The binder, an 83-residue minibinder, covers a patch formed by two stretches of the target's surface. One is a helix that offers greasy side chains interspersed with polar and charged ones. The other is a loop, containing a proline and a leucine, that runs into the acidic start of a further helix. The target is the response regulator receiver protein from Methanohalobium; receiver domains of this family act as phosphorylation-controlled switches in signalling. Every structure described here is a computed model, and every effect on binding is a calculated interface score, not a laboratory result.

Target sequence: MFKSAYCSGCVMHNILVIEDNKLNRQLMNDFIELIDSDSYNIINVENGLEALKKVDYYKLDLILLDIQLPLIDGLELLSKFKEKPNVKNTPIIAVTAYAMEGDREKFLNAGCDEYLPKPLDVDDFEDKIKKFLD

Starting binder sequence: SEEEELEREFEELARTGGIRDEARRRAFLEKVRRFYERAVGEEELEHARHVFVDLLRLARAARAPEALRDVLEEQVAFQEFLQ

Here is the predicted structure of the unmutated complex.
């Protein structure tokens, strides 16, 4: 049984945050809470293995994926998500310090729905979150 | 402590509407910058993170576009410092 609200009438959105760095993870949580403190359930994971487990337990409405994860390539993790029926259509926003020309295209071609460069701009962050959840 | 001093100054800034005063706002942001630039441990960085969240909330509630822009710029500088 999925752990959050599965009913079609529920307003709570499940957001998976995949980020190994504690401060970066906390910043993303802060920004999500600044949008709306009551509308989002944030599922935090520190690595790719935990992410693969959590996607089986929650009906996820959005995934924020830090591409620069230790141990597993963030793009490899993305491809694994696209193979799983329950999350293959879940919007995925790539979060990364790689802001060089071509990096955005690389992530979008790999199947991400959007891109957020670090350092995070709270207004850009809100706009992109709302794009997929409103 | 320095953390307690920042909290007292933030509360004064919030209570008096000082976030709208450019000089008071910039002076406080400078103190926050010096605080986290001197941080020796994770606890001080956590405190700075909380202060920026409070500043973002305050500037938005004040509906003060110039204040919000200054806070956003300094929050970005904080993120760059953490890199």
């Amino acid at each position: 049984m999925f752990k959050s609200a599965y009913c079609s009438g529920c307003v709570m959105h499940n957001i998976l945050v995949i980020e190994d760095n504690k401060l970066n993870r906390q910043l993303m949580n802060d920004f999500i809470e600044l949008i709306d403190s009551d509308s989002y359930n944030i599922i935090n994971v520190e690595n790719g293995l935990e992410a693969l487990k959590k996607v089986d337990y929650y009906k996820l409405d959005l995934i924020l994926l830090d591409i620069q994860l230790p141990l597993i390539d963030g793009l490899e993790l993305l491809s694994k998500f696209k193979e799983k029926p329950n999350v293959k259509n879940t919007p995925i926003i790539a979060v990364t310090a790689y802001a060089m020309e071509g990096d955005r295209e690389k992530f979008l071609n790999a199947g991400c729905d959007e891109y957020l460069p670090k350092p995070l701009d709270v207004d850009d962050f809100e706009d992109k979150i709302k794009k997929f959840l409103d | 402590s320095e953390e307690e001093e920042l909290e007292r100054e933030f509360e004064e800034l919030a209570r008096t509407g000082g976030i709208r005063d450019e000089a008071r706002r910039r002076a406080f942001l400078e103190k926050v910058r010096r605080f986290y630039e001197r941080a020796v441990g994770e606890e001080e960085l956590e405190h700075a993170r909380h202060v920026f969240v409070d500043l973002l909330r305050l500037a938005r509630a004040a509906r003060a576009p110039e204040a919000l822009r200054d806070v956003l710029e300094e929050q970005v500088a904080f993120q760059e410092f953490l890199q």

On the target, the first helix contributed Lys22, Leu23, Asn24, Gln26, Leu27, Asp30, Phe31 and Leu34. The loop contributed Pro119, Leu120 and Asp121, followed by Val122, Asp123 and Glu126 at the start of the next helix. The binder met this surface with its helices 3 and 4. From helix 3, Arg49 formed a salt bridge with target Asp30, and Arg60 did so with Asp123 and Glu126. From helix 4, the Gln79 side chain hydrogen-bonded to the backbone of target Leu120.

## Design 1: L45A, R49I, L72R

Two substitutions fell on helix 3 (L45A, R49I) and one on helix 4 (L72R). Together they were expected to give a stronger binder than the starting design, and all three were carried forward. Ala45 still touched target Leu23. Ile49 gave up the salt bridge to Asp30 and the hydrogen bond to Gln26, resting instead on Leu23, Gln26 and Leu27. Arg72 kept the contact with Val122 and added salt bridges to Asp121 and Asp123. Placing positive charge beside two acids probably helped, but the three effects cannot be separated.

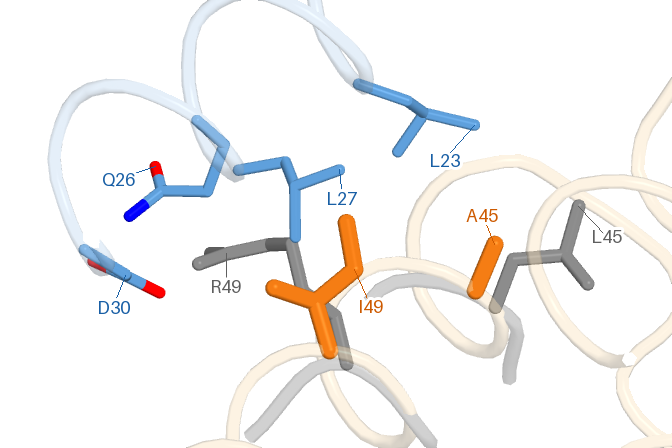
R49I and L45A near target Leu23, Gln26, Leu27 and Asp30, with the old side chains in gray, the new ones in orange and the target's residues in blue. Throughout, dashed lines are the polar contacts of just the one model drawn; the text follows the consensus of the predictions, so the two can differ.

## Design 2: E30R, L56N, Q79L

E30R lay on helix 2, L56N on helix 3 and Q79L on helix 4. The combination ranked far lower than the best design so far and was dropped. Glu30 had made no lasting contact with the target. Leu56 had sat against Leu34 and Val122, while Gln79 had touched Leu27, Pro119 and Leu120 and bonded to the Leu120 backbone. The model no longer placed the binder reliably. Asparagine is a poor substitute for leucine among greasy neighbors, and leucine cannot replace glutamine's hydrogen bond; either loss may have contributed.

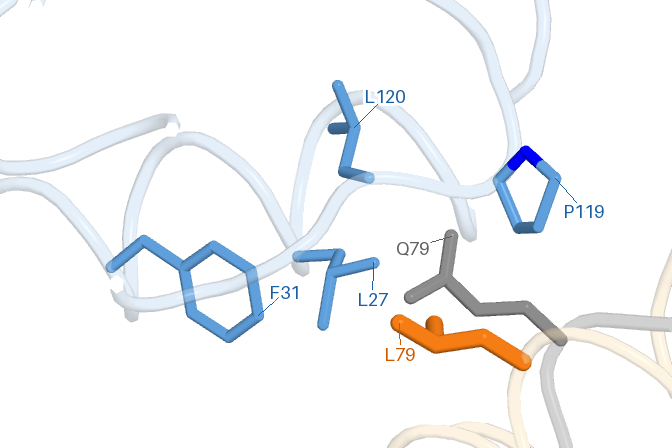
Q79L near target Leu27, Phe31, Pro119 and Leu120.

## Design 3: E46Y, Q79F

With E46Y on helix 3 and Q79F on helix 4, the complex was predicted to be strongly destabilized, so neither change was kept. Tyr46 exchanged a salt bridge with target Lys22 for broader contact with Lys22, Leu23 and Gln26. Phe79 retained only Leu27, losing Pro119, Leu120 and the backbone hydrogen bond. Phenylalanine's side chain cannot form such a bond, a likely part of the cost, although E46Y was not tested alone.

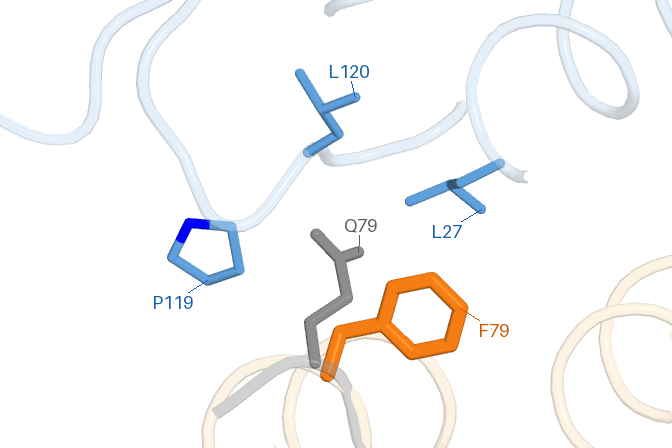
Q79F near target Leu27, Pro119 and Leu120.

## Design 4: R57L, Q79V

R57L on helix 3 was paired with Q79V on helix 4. This design was expected to be a far weaker binder, and the best design so far stood. Arg57 had rested against target Leu34, and Gln79 had held the loop at Pro119 and Leu120. No dependable placement of the variant emerged, so its new contacts cannot be read. Valine is shorter than glutamine and cannot hydrogen-bond through its side chain, which may have mattered, but the pair leaves the blame undivided.

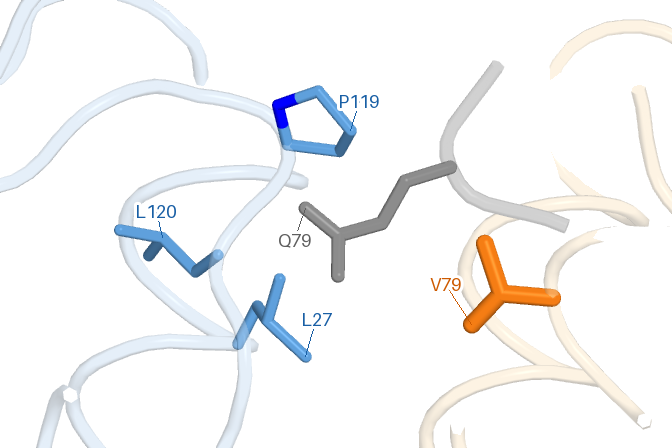
Q79V, with the variant laid onto the earlier design's pose, near target Leu27, Pro119 and Leu120.

## Design 5: Q75R

This single substitution on helix 4 was expected to hurt binding severely, and Gln75 was retained. Gln75 had rested against target Phe31. Arg75 left that ring, touched Leu27 and hydrogen-bonded to the backbone of Leu120. Nearby, Arg72 lost its contacts with Val122 and Asp123, while Glu46 gained Lys22 and Val53 gained Phe31. A long, charged side chain probably suited this largely nonpolar spot poorly, despite its new hydrogen bond.

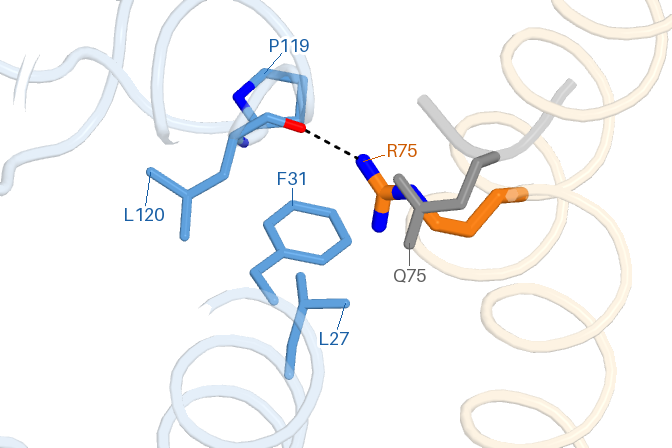
Q75R near target Leu27, Phe31, Pro119 and Leu120.

## Design 6: R60K

Exchanging one positively charged residue for another on helix 3 left the predicted ranking about the same, and Arg60 stayed. Lys60 preserved the salt bridges to target Asp123 and Glu126 but no longer touched Leu34. The retained charge pairing probably explains the small effect.

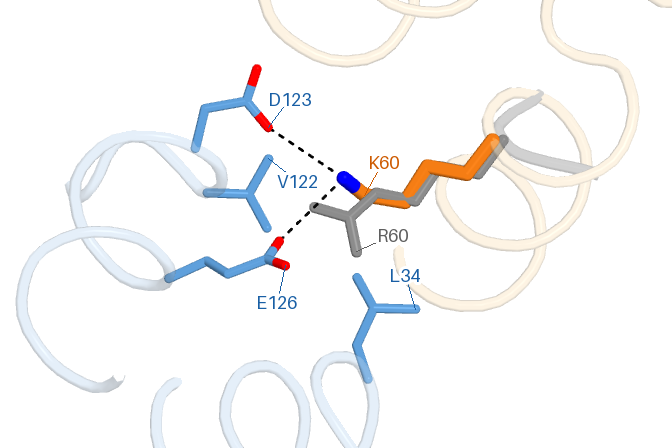
R60K near target Leu34, Val122, Asp123 and Glu126.

## Design 7: Q79K, E80M

These neighboring substitutions on helix 4 were predicted to reduce affinity by a large margin, and both were abandoned. Before the change, Gln79 had bridged target Leu27 and the loop, and Glu80 had leaned on Pro119. Afterwards the model gave no trustworthy position for the binder. Lysine adds a positive charge where a neutral side chain had fitted, a possible cause, but this design could not separate it from E80M.

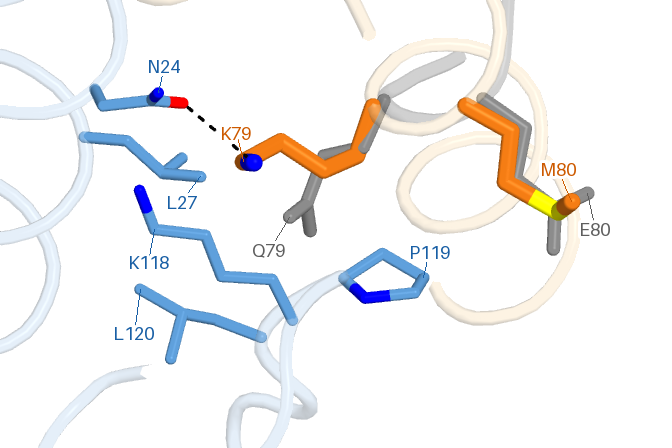
Q79K and E80M near target Asn24, Leu27, Lys118, Pro119 and Leu120.

## Design 8: E80Q

Removing the negative charge at this helix 4 position was predicted to make little difference to affinity, and Glu80 was kept. Its contact with target Pro119 became marginal in Gln80, while Val53 gained contact with Phe31. Proline carries no charge to pair with glutamate, so losing that charge probably cost little.

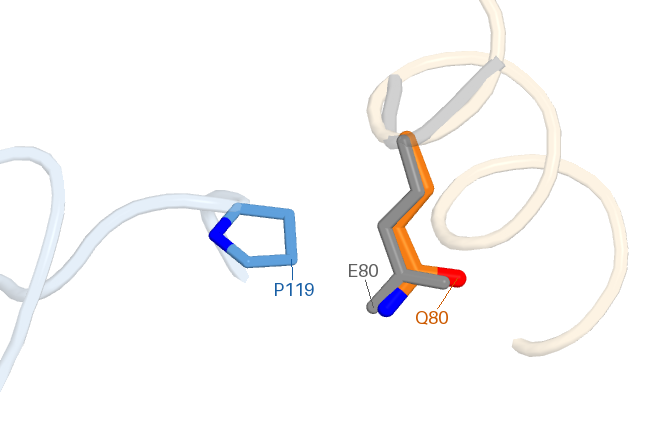
E80Q near target Pro119.

## Design 9: Q79Y

Here position 79 on helix 4 changed alone, and the design ranked far lower than the best so far. Tyr79 found a fair number of neighbors: target Asn24, Leu27, Lys118 and Pro119. It lost Leu120, however, along with the hydrogen bond to that residue's backbone, and Glu42 elsewhere let go of Leu23. The bulky aromatic ring apparently could not stand in for glutamine, even with other contacts gained.

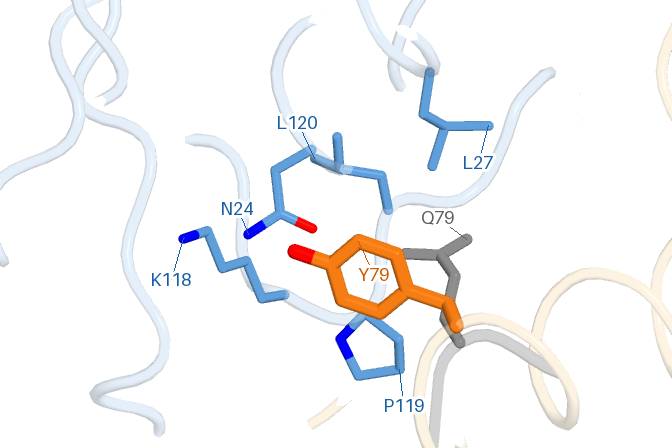
Q79Y near target Asn24, Leu27, Lys118, Pro119 and Leu120.

## Design 10: I49R, V76I

I49R restored the original arginine on helix 3, and V76I enlarged a nonpolar side chain on helix 4. The pair was predicted to stabilize the complex, and both substitutions were carried forward. Arg49 regained the salt bridge to target Asp30 and kept Gln26 and Leu27, though not Leu23. Ile76 held Pro119 and reached Asp121. Three contacts elsewhere disappeared: those of Glu42 and Ala45 with Leu23, and the His50 hydrogen bond to Asp30. The recovered charge pairing is a plausible benefit, but V76I may have shared in it.

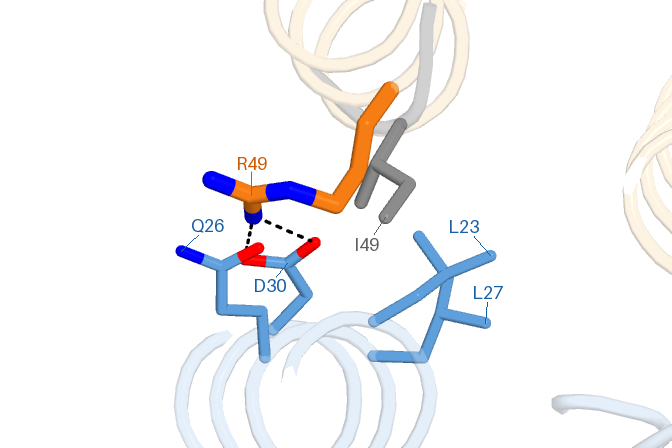
I49R near target Leu23, Gln26, Leu27 and Asp30.

## Design 11: Q75V

Returning to position 75 on helix 4, this lone substitution was expected to enhance affinity and was carried forward. Val75 made only a slight contact with target Phe31, less than Gln75 had. Meanwhile Arg49 gained a hydrogen bond to Gln26, and Phe78 came to rest against Leu23. The direct contacts do not account for the gain by themselves; a nonpolar side chain may simply be more at ease beside Phe31 than a polar one.

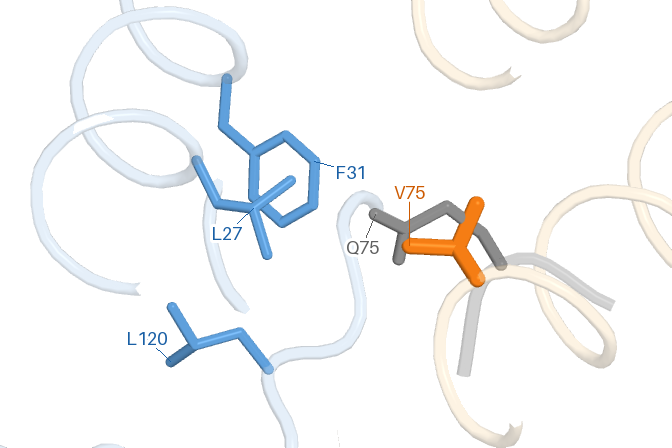
Q75V near target Leu27, Phe31 and Leu120.

## Design 12: V53R, I76K, Q79L

One substitution on helix 3 (V53R) joined two on helix 4 (I76K, Q79L). The result was expected to be a much weaker binder, and none was kept. The binder settled in a different pose. There, Arg53 formed a salt bridge with target Glu33, Lys76 formed one with Asp123 while touching Val122, and Leu79 moved to Asp30 and Phe31. Two new salt bridges did not compensate for the lost arrangement, in which Gln79 had bonded to the Leu120 backbone. The three changes cannot be told apart here.

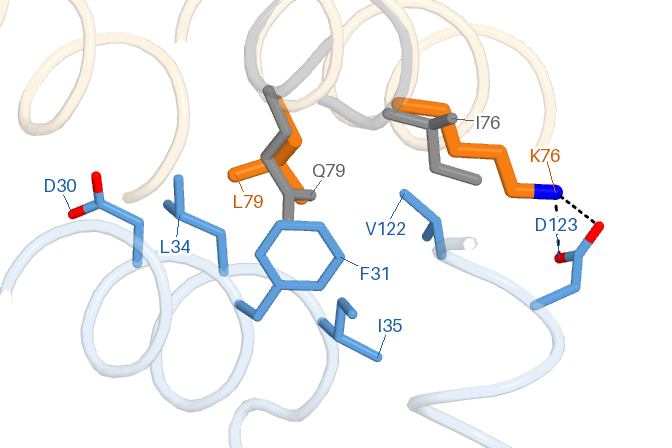
Q79L and I76K, with the old binder laid onto the new pose, near target Asp30, Phe31, Leu34, Ile35, Val122 and Asp123.

## Design 13: V53R

Tested alone on helix 3, V53R was predicted to leave the stability of the complex nearly unchanged, and Val53 remained. Both side chains rested against target Asp30. Arginine's charge is opposite to that of Asp30, yet no salt bridge appeared in the model, which may be why there was no clear gain.

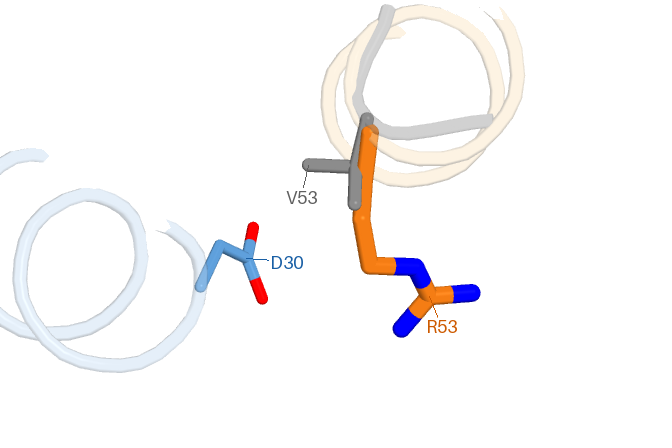
V53R near target Asp30.

## Design 14: R57K

This charge-preserving substitution on helix 3 ranked level with the best design so far, which kept Arg57. Lysine and arginine alike lay against target Leu34. Both have long side chains with a nonpolar stretch, probably enough to maintain that contact.

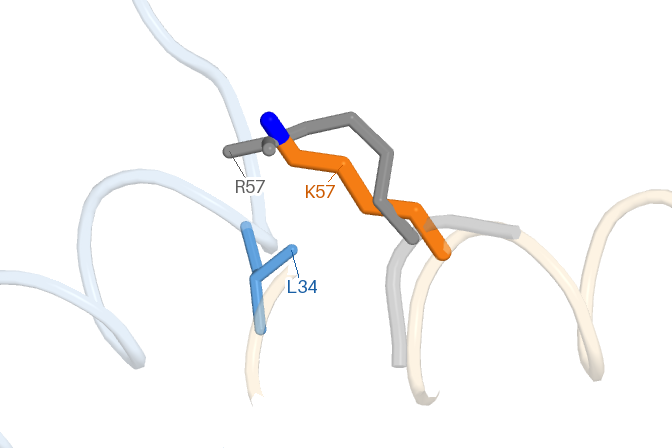
R57K near target Leu34.

## Design 15: R63G, I76K

R63G lay in a loop of the binder, and I76K on helix 4. Together they were expected neither to help nor to hurt noticeably, and neither was adopted. Position 63 had no lasting contact with the target before or after. Lys76, like Ile76, rested against target Pro119. Lysine's nonpolar stretch probably sufficed for that contact.

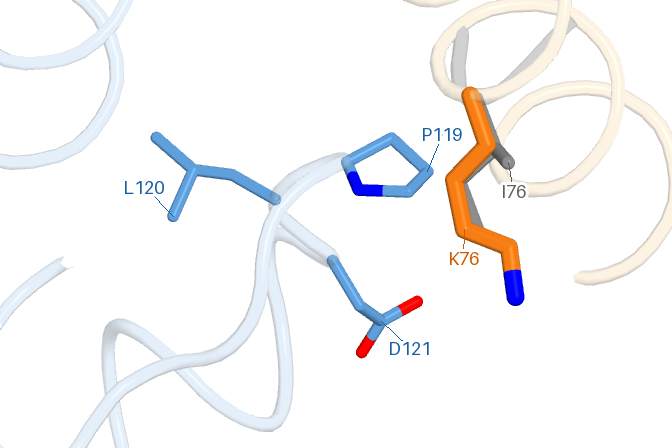
I76K near target Pro119, Leu120 and Asp121.

## Design 16: E42F, R49Q, V75I

Two helix 3 substitutions (E42F, R49Q) were combined with one on helix 4 (V75I). The predicted affinity was about the same, and the best design so far was retained. Phe42 replaced a salt bridge to target Lys22 with contacts to Lys22 and Leu23. Gln49 lost the salt bridge to Asp30, but its side chain hydrogen-bonded to the backbone of Leu23. Ile75 lightly touched Leu27 and Phe31. Elsewhere, Glu46 gained Leu23, Arg60 lost its salt bridge to Asp123, and Phe78 and Leu82 lost Leu23. Gains and losses may have offset one another.

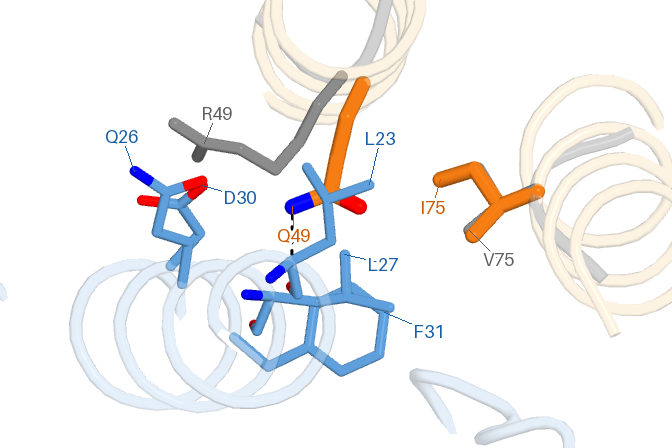
R49Q and V75I near target Leu23, Gln26, Leu27, Asp30 and Phe31.

## Design 17: R49Y, Q79R

R49Y on helix 3 and Q79R on helix 4 made a design predicted to be far less stable in complex, and both were rejected. Arg49 had paired with target Asp30, and Gln79 had bonded to the Leu120 backbone. The model offered no reliable pose to replace these contacts. Tyrosine lacks the positive charge that paired with Asp30, and arginine brings charge to a spot that had held a neutral side chain; either may have contributed.

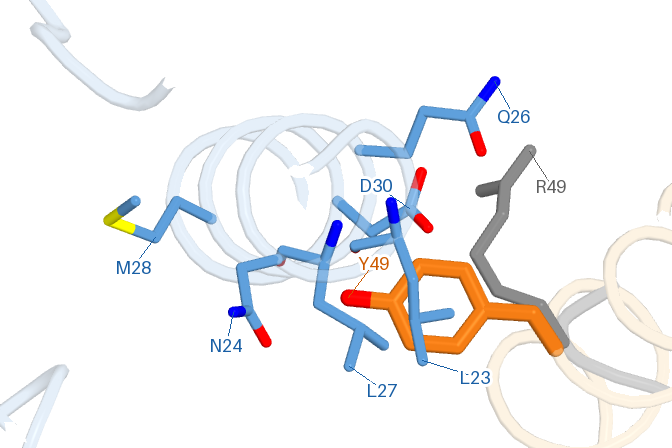
R49Y, with the variant laid onto the earlier design's pose, near target Leu23, Asn24, Gln26, Leu27, Met28 and Asp30.

## The best design overall

The best design overall was Design 11, expected to be a far stronger binder than the starting design. It differed by L45A, L72R, Q75V and V76I, with the original Arg49 back in place.

Final binder sequence: SEEEELEREFEELARTGGIRDEARRRAFLEKVRRFYERAVGEEEAEHARHVFVDLLRLARAARAPEALRDVREEVIAFQEFLQ

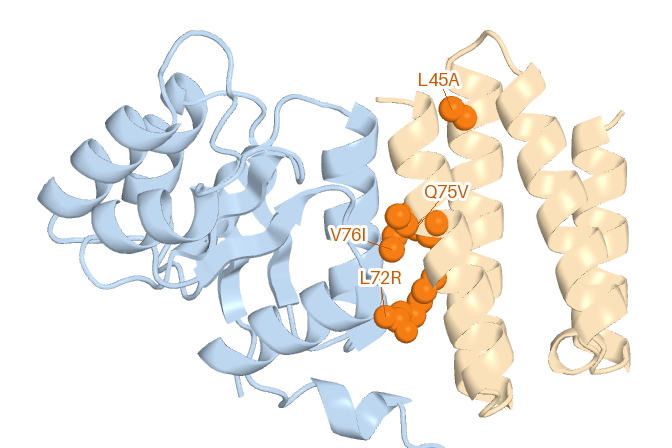
The whole final complex, with the target in pale blue, the binder in pale orange and the side chains that differ from the start as orange spheres.

## What this target wants from a binder

The predictions favor glutamine at binder position 79, touching target Leu27 and the loop while its side chain hydrogen-bonds to the Leu120 backbone. Tyrosine alone was much worse. Leucine, phenylalanine, valine, lysine and arginine appeared only in combinations that also fared badly, so the case against each is less direct.

Beside target Phe31, position 75 favored a nonpolar side chain: valine outranked glutamine, arginine was much worse, and isoleucine appeared only in a combination that held level. Position 76 tolerated isoleucine or lysine against Pro119, with the evidence coming from paired changes.

Positive charge suits the acidic parts of the surface. Arg60 faces Asp123 and Glu126, and lysine served about as well there. Arg72 faces Asp121 and Asp123, although its benefit was never isolated. Arg49 pairs with Asp30, but isoleucine and glutamine also appeared in designs that held up, so arginine there looks useful rather than essential.

Leu56 offers a nonpolar contact for Leu34 and Val122; asparagine there was tried only within a failed combination. Positions 53, 57 and 80 accepted the single substitutions V53R, R57K and E80Q with little predicted change. The clearest things to avoid are a bulky aromatic ring at position 79 and a long, charged side chain at position 75. New contacts, even salt bridges, did not reliably make up for disturbing the existing fit.